Q: A tryptophan on one strand of the target meets a helix of an 88-residue minibinder. The target is a NERD domain-containing protein from unclassified Nocardioides, possibly just one domain of it.

Target: MQPLLSKGWVALHDVAWPGRPRASIDHVVFGPGGVFVIRRVGWSGRVDVQDGLLRQNGRTRDKVIGDAAEAARAVAEAMGGVEATAVVCVERDEPIEAWADDVLVCSPSKLVALLASLPETMDEATVARHEHRSPTTLPPSAVPRSMRSGRWWSR

Starting binder: MSKVEEVVELFKNSSSESTFELLAKILEKPPTSKDAADMLAEVLERLNLTSESTFDFLERALETMSGHKFIVAMFVLKRYRRRVRRRR

Predicted structure:
């Protein structure tokens, strides 16, 4: 995400899941192109999206998609009802870029390229307002790492 | 007449599925995915679409687009569609 920070994007890390105090969200990124709620997965093996379904080694990962969508809705509400897009970021070098229902599934380089490609929907003042409010609306996770139920799919 | 104005005029004369297929072909012409996304966003605002069946046609038409442009265009459309649903 570093190339985007100089272009008016804000990244929040290890964010408390709104309404689920013992859970966390890997990243919330917002800027000119909108609000993105990102889960990272470090899966081994084959990962693809076929017919709108995210699969790992042939197994459908519907729960990952559903949880990502729920996290995005929770963040959107916490930010005052904004538009937010769920992202499942599959940490690998090969290019992945697809839609699983309304959830974007991508590799890290494809995510950066996508965010750079989007029309502007939030002006600088709106981004600044969300950033200023973020310690209250999207606080960092307060649960010690040893006491968490685990970060969802980030491992 | 700009390409956006041409598309809007086509839709005023016809809102058929073939008109959306033409839009998808036009969106392949801009040199970058950002330019295609900007064009689609402007077209959506001018057309002021509200019908779920019309959105379904447009999504199907966008599926004919190549690679990254399809991903970005679909993002623009899904975002716009959500905003329309919230106004109801």
């Amino acid at each position: 995400m570093q190339p985007l920070l100089s272009k008016g994007w804000v990244a929040l890390h290890d964010v408390a899941w709104p309404g689920r105090p013992r859970a966390s969200i890997d990243h919330v990124v917002f800027g000119p192109g909108g609000v993105f709620v990102i889960r990272r997965v470090g899966w081994s093996g084959r990962v693809d999206v076929q017919d709108g379904l995210l699969r790992q080694n042939g197994r459908t990962r519907d729960k990952v998609i559903g949880d990502a969508a729920e996290a995005a809705r929770a963040v959107a509400e916490a930010m005052g009802g904004v538009e937010a897009t769920a992202v499942v970021c599959v940490e690998r070098d090969e290019p992945i870029e697809a839609w699983a229902d309304d959830v974007l599934v991508c590799s890290p380089s494809k995510l950066v390229a996508l965010l750079a490609s989007l029309p502007e929907t939030m002006d600088e003042a709106t981004v600044a307002r969300h950033e200023h409010r973020s310690p209250t609306t999207l606080p960092p996770s307060a649960v010690p790492r040893s006491m968490r139920s685990g970060r969802w799919w980030s491992r | 007449m700009s390409k956006v104005e041409e598309v809007v005029e086509l839709f005023k004369n016809s809102s058929s599925e073939s008109t959306f297929e033409l839009l998808a072909k036009i969106l392949e012409k801009p040199p970058t995915s950002k330019d295609a996304a900007d064009m689609l966003a402007e077209v959506l605002e001018r057309l002021n679409l509200t019908s779920e069946s019309t959105f379904d046609f447009l999504e199907r038409a966008l599926e004919t687009m190549s690679g990254h442009k399809f991903i970005v265009a679909m993002f623009v459309l899904k975002r716009y569609r959500r905003r329309v649903r919230r106004r109801r």

What surrounds that tryptophan?

A: The target's Trp99 lies in a site with hydrophobic Phe36, Leu114, Leu118 and Pro119, and acidic Glu83, Glu97 and Asp102. The binder approaches mainly through helix 5, with helix 3 alongside. All structures and outcomes here are computed, with no experiment behind them. Each design is compared with the template, the best binder so far.

Q: The binder's Lys34 rests on target Ser117, Ile71 on Glu97 and Ala98, and Phe75 on Phe36, Thr85, Trp99 and Leu118. What do Lys34 to Tyr, Ile71 to Thr and Phe75 to Asp together do to affinity?

A: They sharply reduce predicted affinity, and no reliable pose emerges. Aspartate in a hydrophobic patch is a plausible cause, though the mutations cannot be separated.

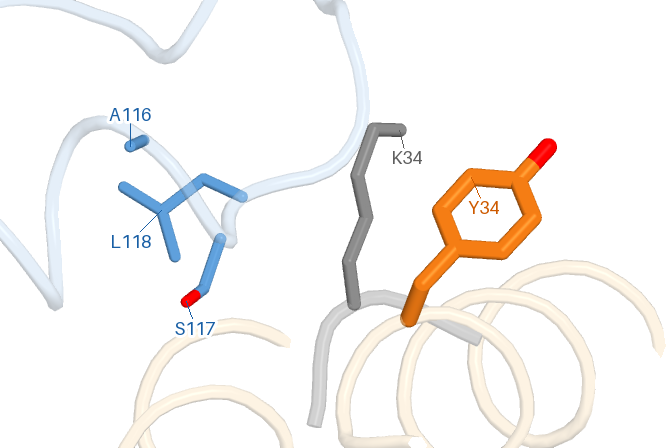
Lys34 to Tyr, overlaid on the earlier pose near target Ser117, with the old side chain gray, the new one orange and target residues blue. Dashes in these pictures mark polar contacts in a single prediction; some don't hold up in repeat predictions, and the text doesn't count them.

Q: The binder's His68 hydrogen-bonds to target Glu97 and Ser117 and touches Ala113 and Leu114. How do His68 to Ser and Ile71 to Val affect recognition?

A: Predicted recognition improves. Ser68 hydrogen-bonds to target Glu97, while Val71 packs on it and retains a backbone hydrogen bond with Trp99. Smaller side chains may seat the helix more comfortably against the strand. This pair becomes the template.

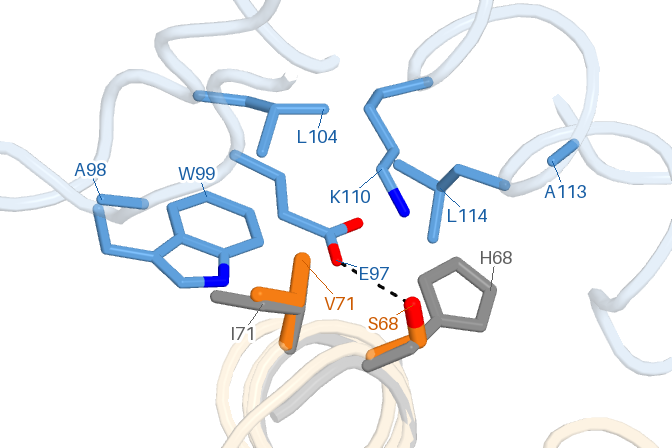
His68 to Ser and Ile71 to Val beside target Glu97, Trp99 and Leu114.

Q: The binder's Arg79 hydrogen-bonds to the backbone of target Gly33 and leans on Thr121. Evaluate Arg79 to Gln.

A: Computed affinity increases, and the mutation is kept. Gln79 only grazes target Glu83 and Thr85, so contacts don't explain the gain. Perhaps a shorter, neutral side chain is easier to accommodate.

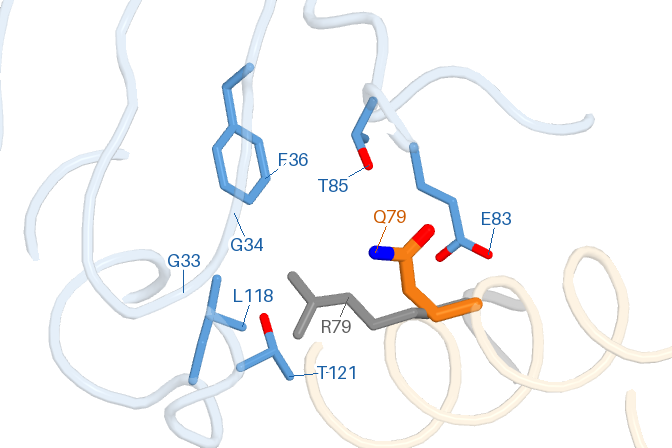
Arg79 to Gln among target Gly33, Glu83, Thr85 and Thr121.

Q: The binder's Lys78 lies against target Trp99, hydrogen-bonds to the Asp101 backbone and forms a salt bridge with Asp102. Is binding lower or higher after Lys78 to Pro?

A: Far lower in the prediction, with no trustworthy pose. Proline removes the positive charge and lacks the backbone NH a helix needs, so it probably also distorts helix 5.

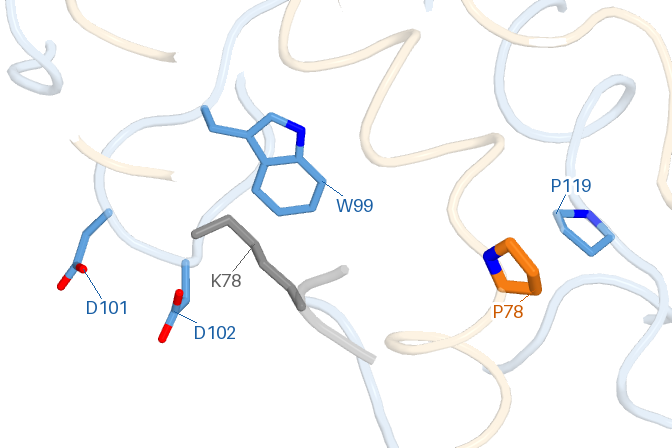
Lys78 to Pro, overlaid on the earlier pose near target Trp99, Asp101 and Asp102.

Q: The binder's Gln79 lightly brushes target Glu83 and Thr85. What happens with Gln79 to Glu?

A: Modelled binding gets much weaker, and the placement becomes uncertain. Glutamate has nearly glutamine's shape, which points to charge: target Glu83 would repel it, unlike glutamine or arginine.

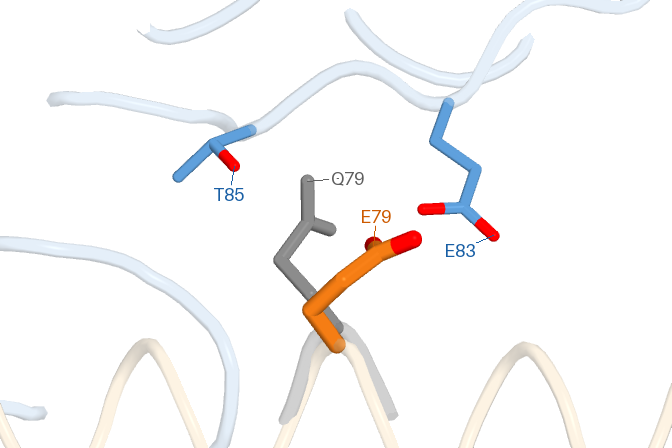
Gln79 to Glu, overlaid on the earlier pose beside target Glu83 and Thr85.

Q: Ala37, in the binder's helix 3, packs against target Pro119. True or false: with Ala37 to Tyr, the binder no longer binds as well as the template.

A: True, it is predicted to bind far less well. Tyr37 contacts target Thr121 instead. The ring probably cannot fit where the methyl group sat against Pro119.

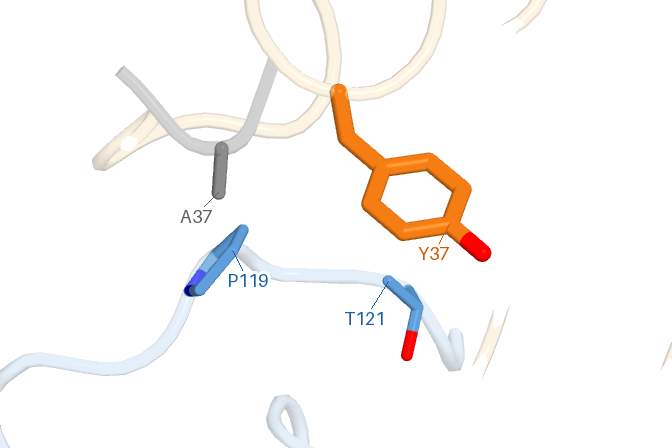
Ala37 to Tyr near target Pro119 and Thr121, with the old binder overlaid on the new pose.

Q: The binder's Ser33 just reaches target Ser117, and Phe75 still sits among Phe36, Trp99 and Leu118. What do Ser33 to Asp and Phe75 to Arg do to affinity?

A: Expected affinity drops steeply, and no convincing complex forms. Both charges at binder position 75 have now accompanied large losses, suggesting a cost for burying charge there, though neither came alone.

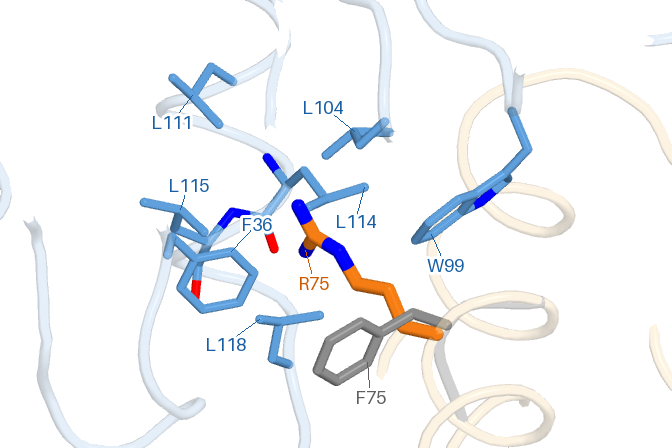
Phe75 to Arg, overlaid on the earlier pose among target Phe36, Trp99, Leu114 and Leu118.

Q: The binder's Lys34 touches target Ser117, Val71 touches Glu97 and Leu114, and Val72 also meets Leu114. How does recognition respond to Lys34 to Ser, Val71 to Leu and Val72 to Met?

A: Predicted recognition suffers badly, leaving no dependable pose. Longer neighboring side chains might crowd the interface, but losing the lysine could also matter.

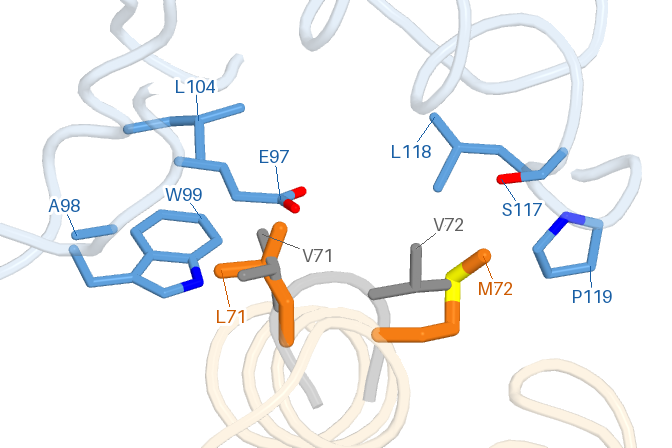
Val71 to Leu and Val72 to Met near target Glu97, Trp99 and Leu118.

Q: Besides packing on target Glu97 and Leu114, the binder's Val71 makes that backbone hydrogen bond with Trp99. Evaluate Val71 to Lys.

A: Computed affinity decreases greatly. Lys71 packs on target Glu97 and hydrogen-bonds to its backbone, but loses Leu114 and Trp99, and binder Ser68 loses its bond to Glu97. New salt bridges, from binder Arg82 to target Glu83 and binder Arg85 to target Asp102, don't compensate. This spot seems to suit a compact hydrophobic residue despite the nearby acid.

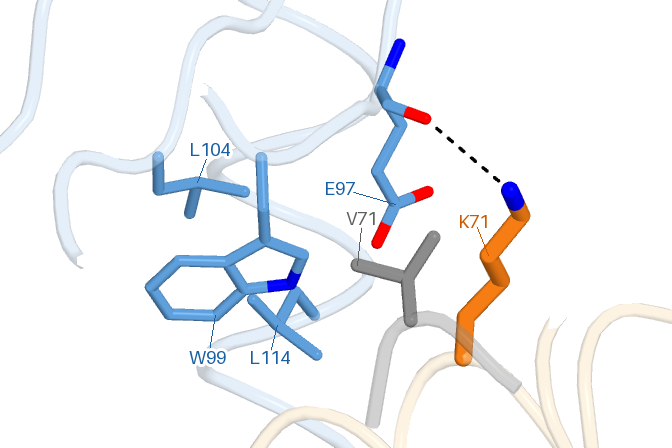
Val71 to Lys beside target Glu97, Trp99 and Leu114.

Q: The binder's Lys34 meets target Ser117, Ser68 hydrogen-bonds to Glu97, and Val72 contacts Leu114. Is binding lower or higher after Lys34 to Glu, Ser68 to Glu and Val72 to Ala?

A: Much lower, as modelled, with no credible pose. Binder Glu68 would face target Glu97, and alanine offers less hydrophobic surface, but the blame can't be assigned to any single mutation.

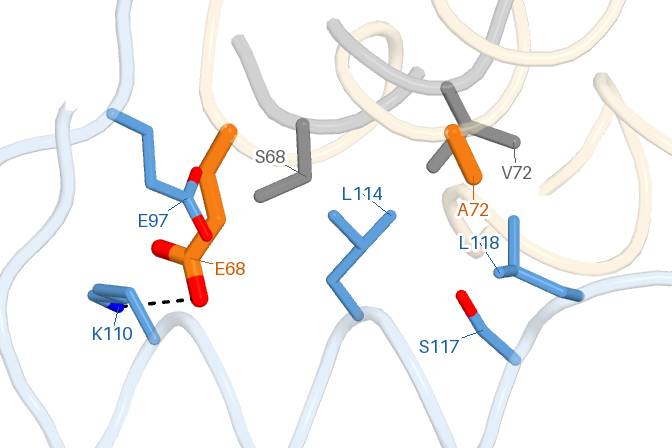
Ser68 to Glu and Val72 to Ala near target Glu97, Lys110 and Leu114.

Q: The binder's Ala37 still rests on target Pro119. What happens with Ala37 to Gly?

A: Predicted binding improves, making this the template. Gly37 hardly contacts target Pro119, but binder Ser33 gains a hydrogen bond to target Ser117, and binder Val72 shifts from target Leu114 to Leu118. Removing the methyl may let the binder settle differently, consistent with tyrosine being too bulky.

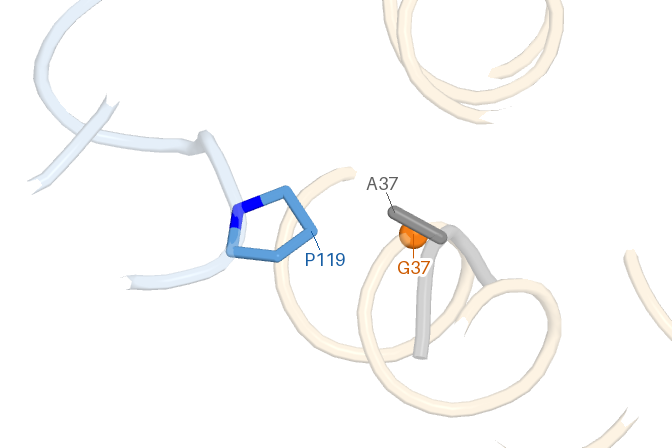
Ala37 to Gly opposite target Pro119.

Q: The binder's Gly37 skims target Pro119, and Val72 packs on Leu118. True or false: with Gly37 to Lys and Val72 to Ile, it no longer binds as well as the template.

A: True, predicted binding is far weaker and the pose unresolved. Lysine plausibly repeats the crowding at binder position 37, although isoleucine may contribute.

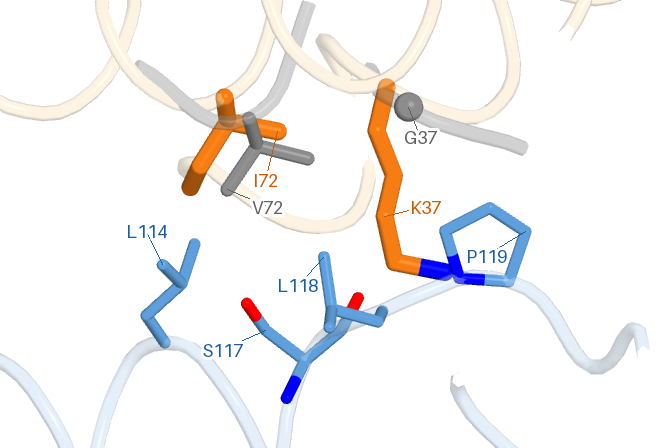
Gly37 to Lys and Val72 to Ile near target Leu118 and Pro119.

Q: Glu28, in the binder's helix 2, has no persistent target contact, while Met74 lies on target Trp99. What do Glu28 to Gly and Met74 to Leu do to affinity?

A: They reduce predicted affinity. Gly28 makes no steady contact either, and Leu74 still packs on target Trp99. However, binder Ser33 loses its bond to target Ser117, and binder Glu59 comes near the like-charged target Asp102. Glycine may loosen helix 2, or leucine may fit the tryptophan less well.

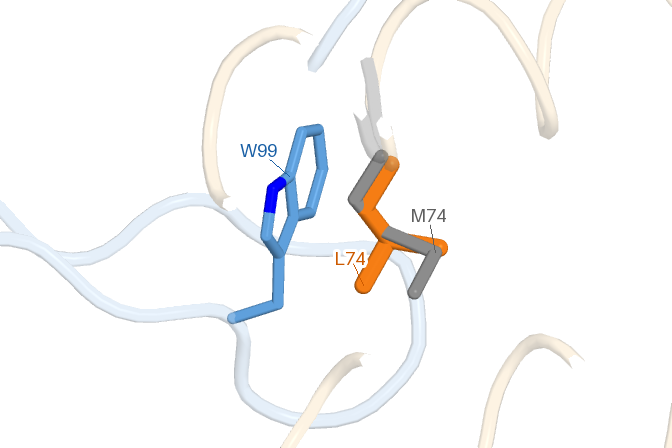
Met74 to Leu against target Trp99.

Q: Ser16, in a binder loop, makes no lasting target contact. How does Ser16 to Asp affect recognition?

A: Predicted recognition looks essentially the same, and the template is unchanged. Asp16 also stays clear of the target, presumably too distant for its charge to matter.

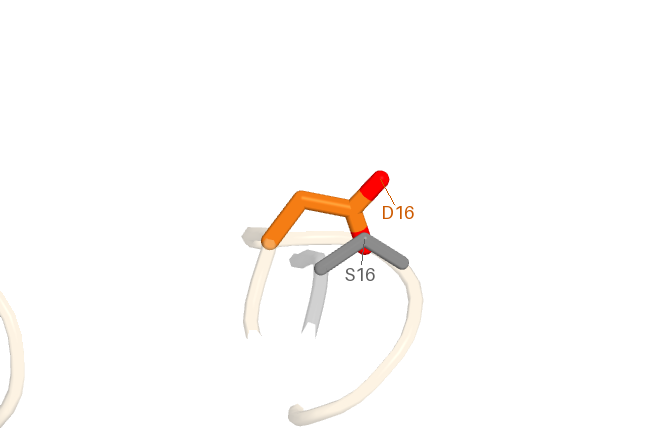
Ser16 to Asp, with no target residue close enough to draw.

Q: The binder's Phe70 grazes target Trp99, Val72 meets Leu118, and Phe75 packs on Phe36, Trp99 and Leu118. Evaluate Phe70 to Gly, Val72 to Leu and Phe75 to Ala.

A: Computed affinity increases, and all are kept. Gly70 has no steady contact, Leu72 packs on target Ser117 and Leu118, and Ala75 touches Trp99. Binder Lys78 gains packing on target Asp102, and binder Gln79 bonds to the target's Gly33 backbone. The gain comes despite binder Ser33 losing its bond to target Ser117, binder Val71 leaving target Leu114, and binder Glu59 nearing target Asp102. Shedding bulk may let the helix reseat, though no mutation can be credited alone. Position 75 evidently doesn't require an aromatic ring in this setting.

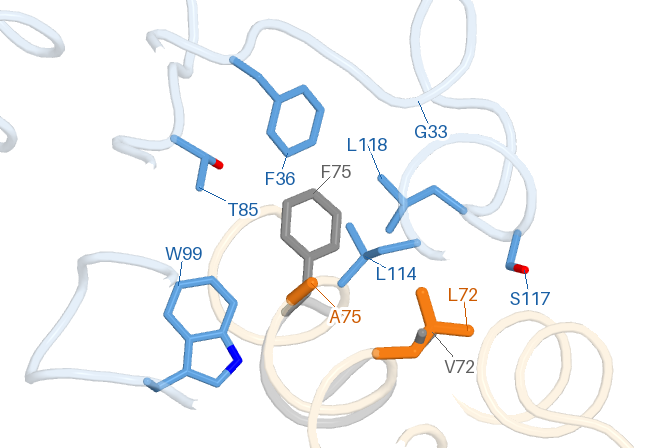
Val72 to Leu and Phe75 to Ala among target Phe36, Trp99, Ser117 and Leu118.

Q: Which design is best overall?

A: That one, with a confidently modelled interface and far better predicted binding than the start. It carries Ala37 to Gly, His68 to Ser, Phe70 to Gly, Ile71 to Val, Val72 to Leu, Phe75 to Ala and Arg79 to Gln.

Final binder: MSKVEEVVELFKNSSSESTFELLAKILEKPPTSKDAGDMLAEVLERLNLTSESTFDFLERALETMSGSKGVLAMAVLKQYRRRVRRRR

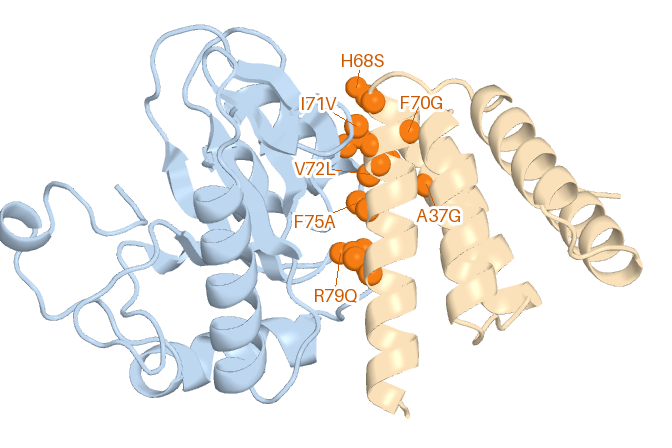
The final complex, with the target pale blue, the binder pale orange and side chains that differ from the start as orange spheres.

Q: What does this target want from a binder?

A: The predictions favor an intact helix 5 with mostly modest, nonpolar side chains at its center: binder Val71, Met74 and Ala75 around target Trp99, Leu72 on target Leu118, and Val76 on target Pro119. Polar residues flank them. Binder Ser68 hydrogen-bonds to target Glu97, Lys78 pairs with target Asp102, and neutral Gln79 reaches the target's Gly33 backbone, while binder Arg82, Arg83 and Arg86 lie along the target loop from Gly81 to Glu83. In helix 3, position 37 does best when tiny.

On the binder, they disfavor bulk at 37, lysine at 71, proline at 78 and glutamate at 79. Charge at 75 and glutamate at 68 also look risky, though both appear only alongside other mutations.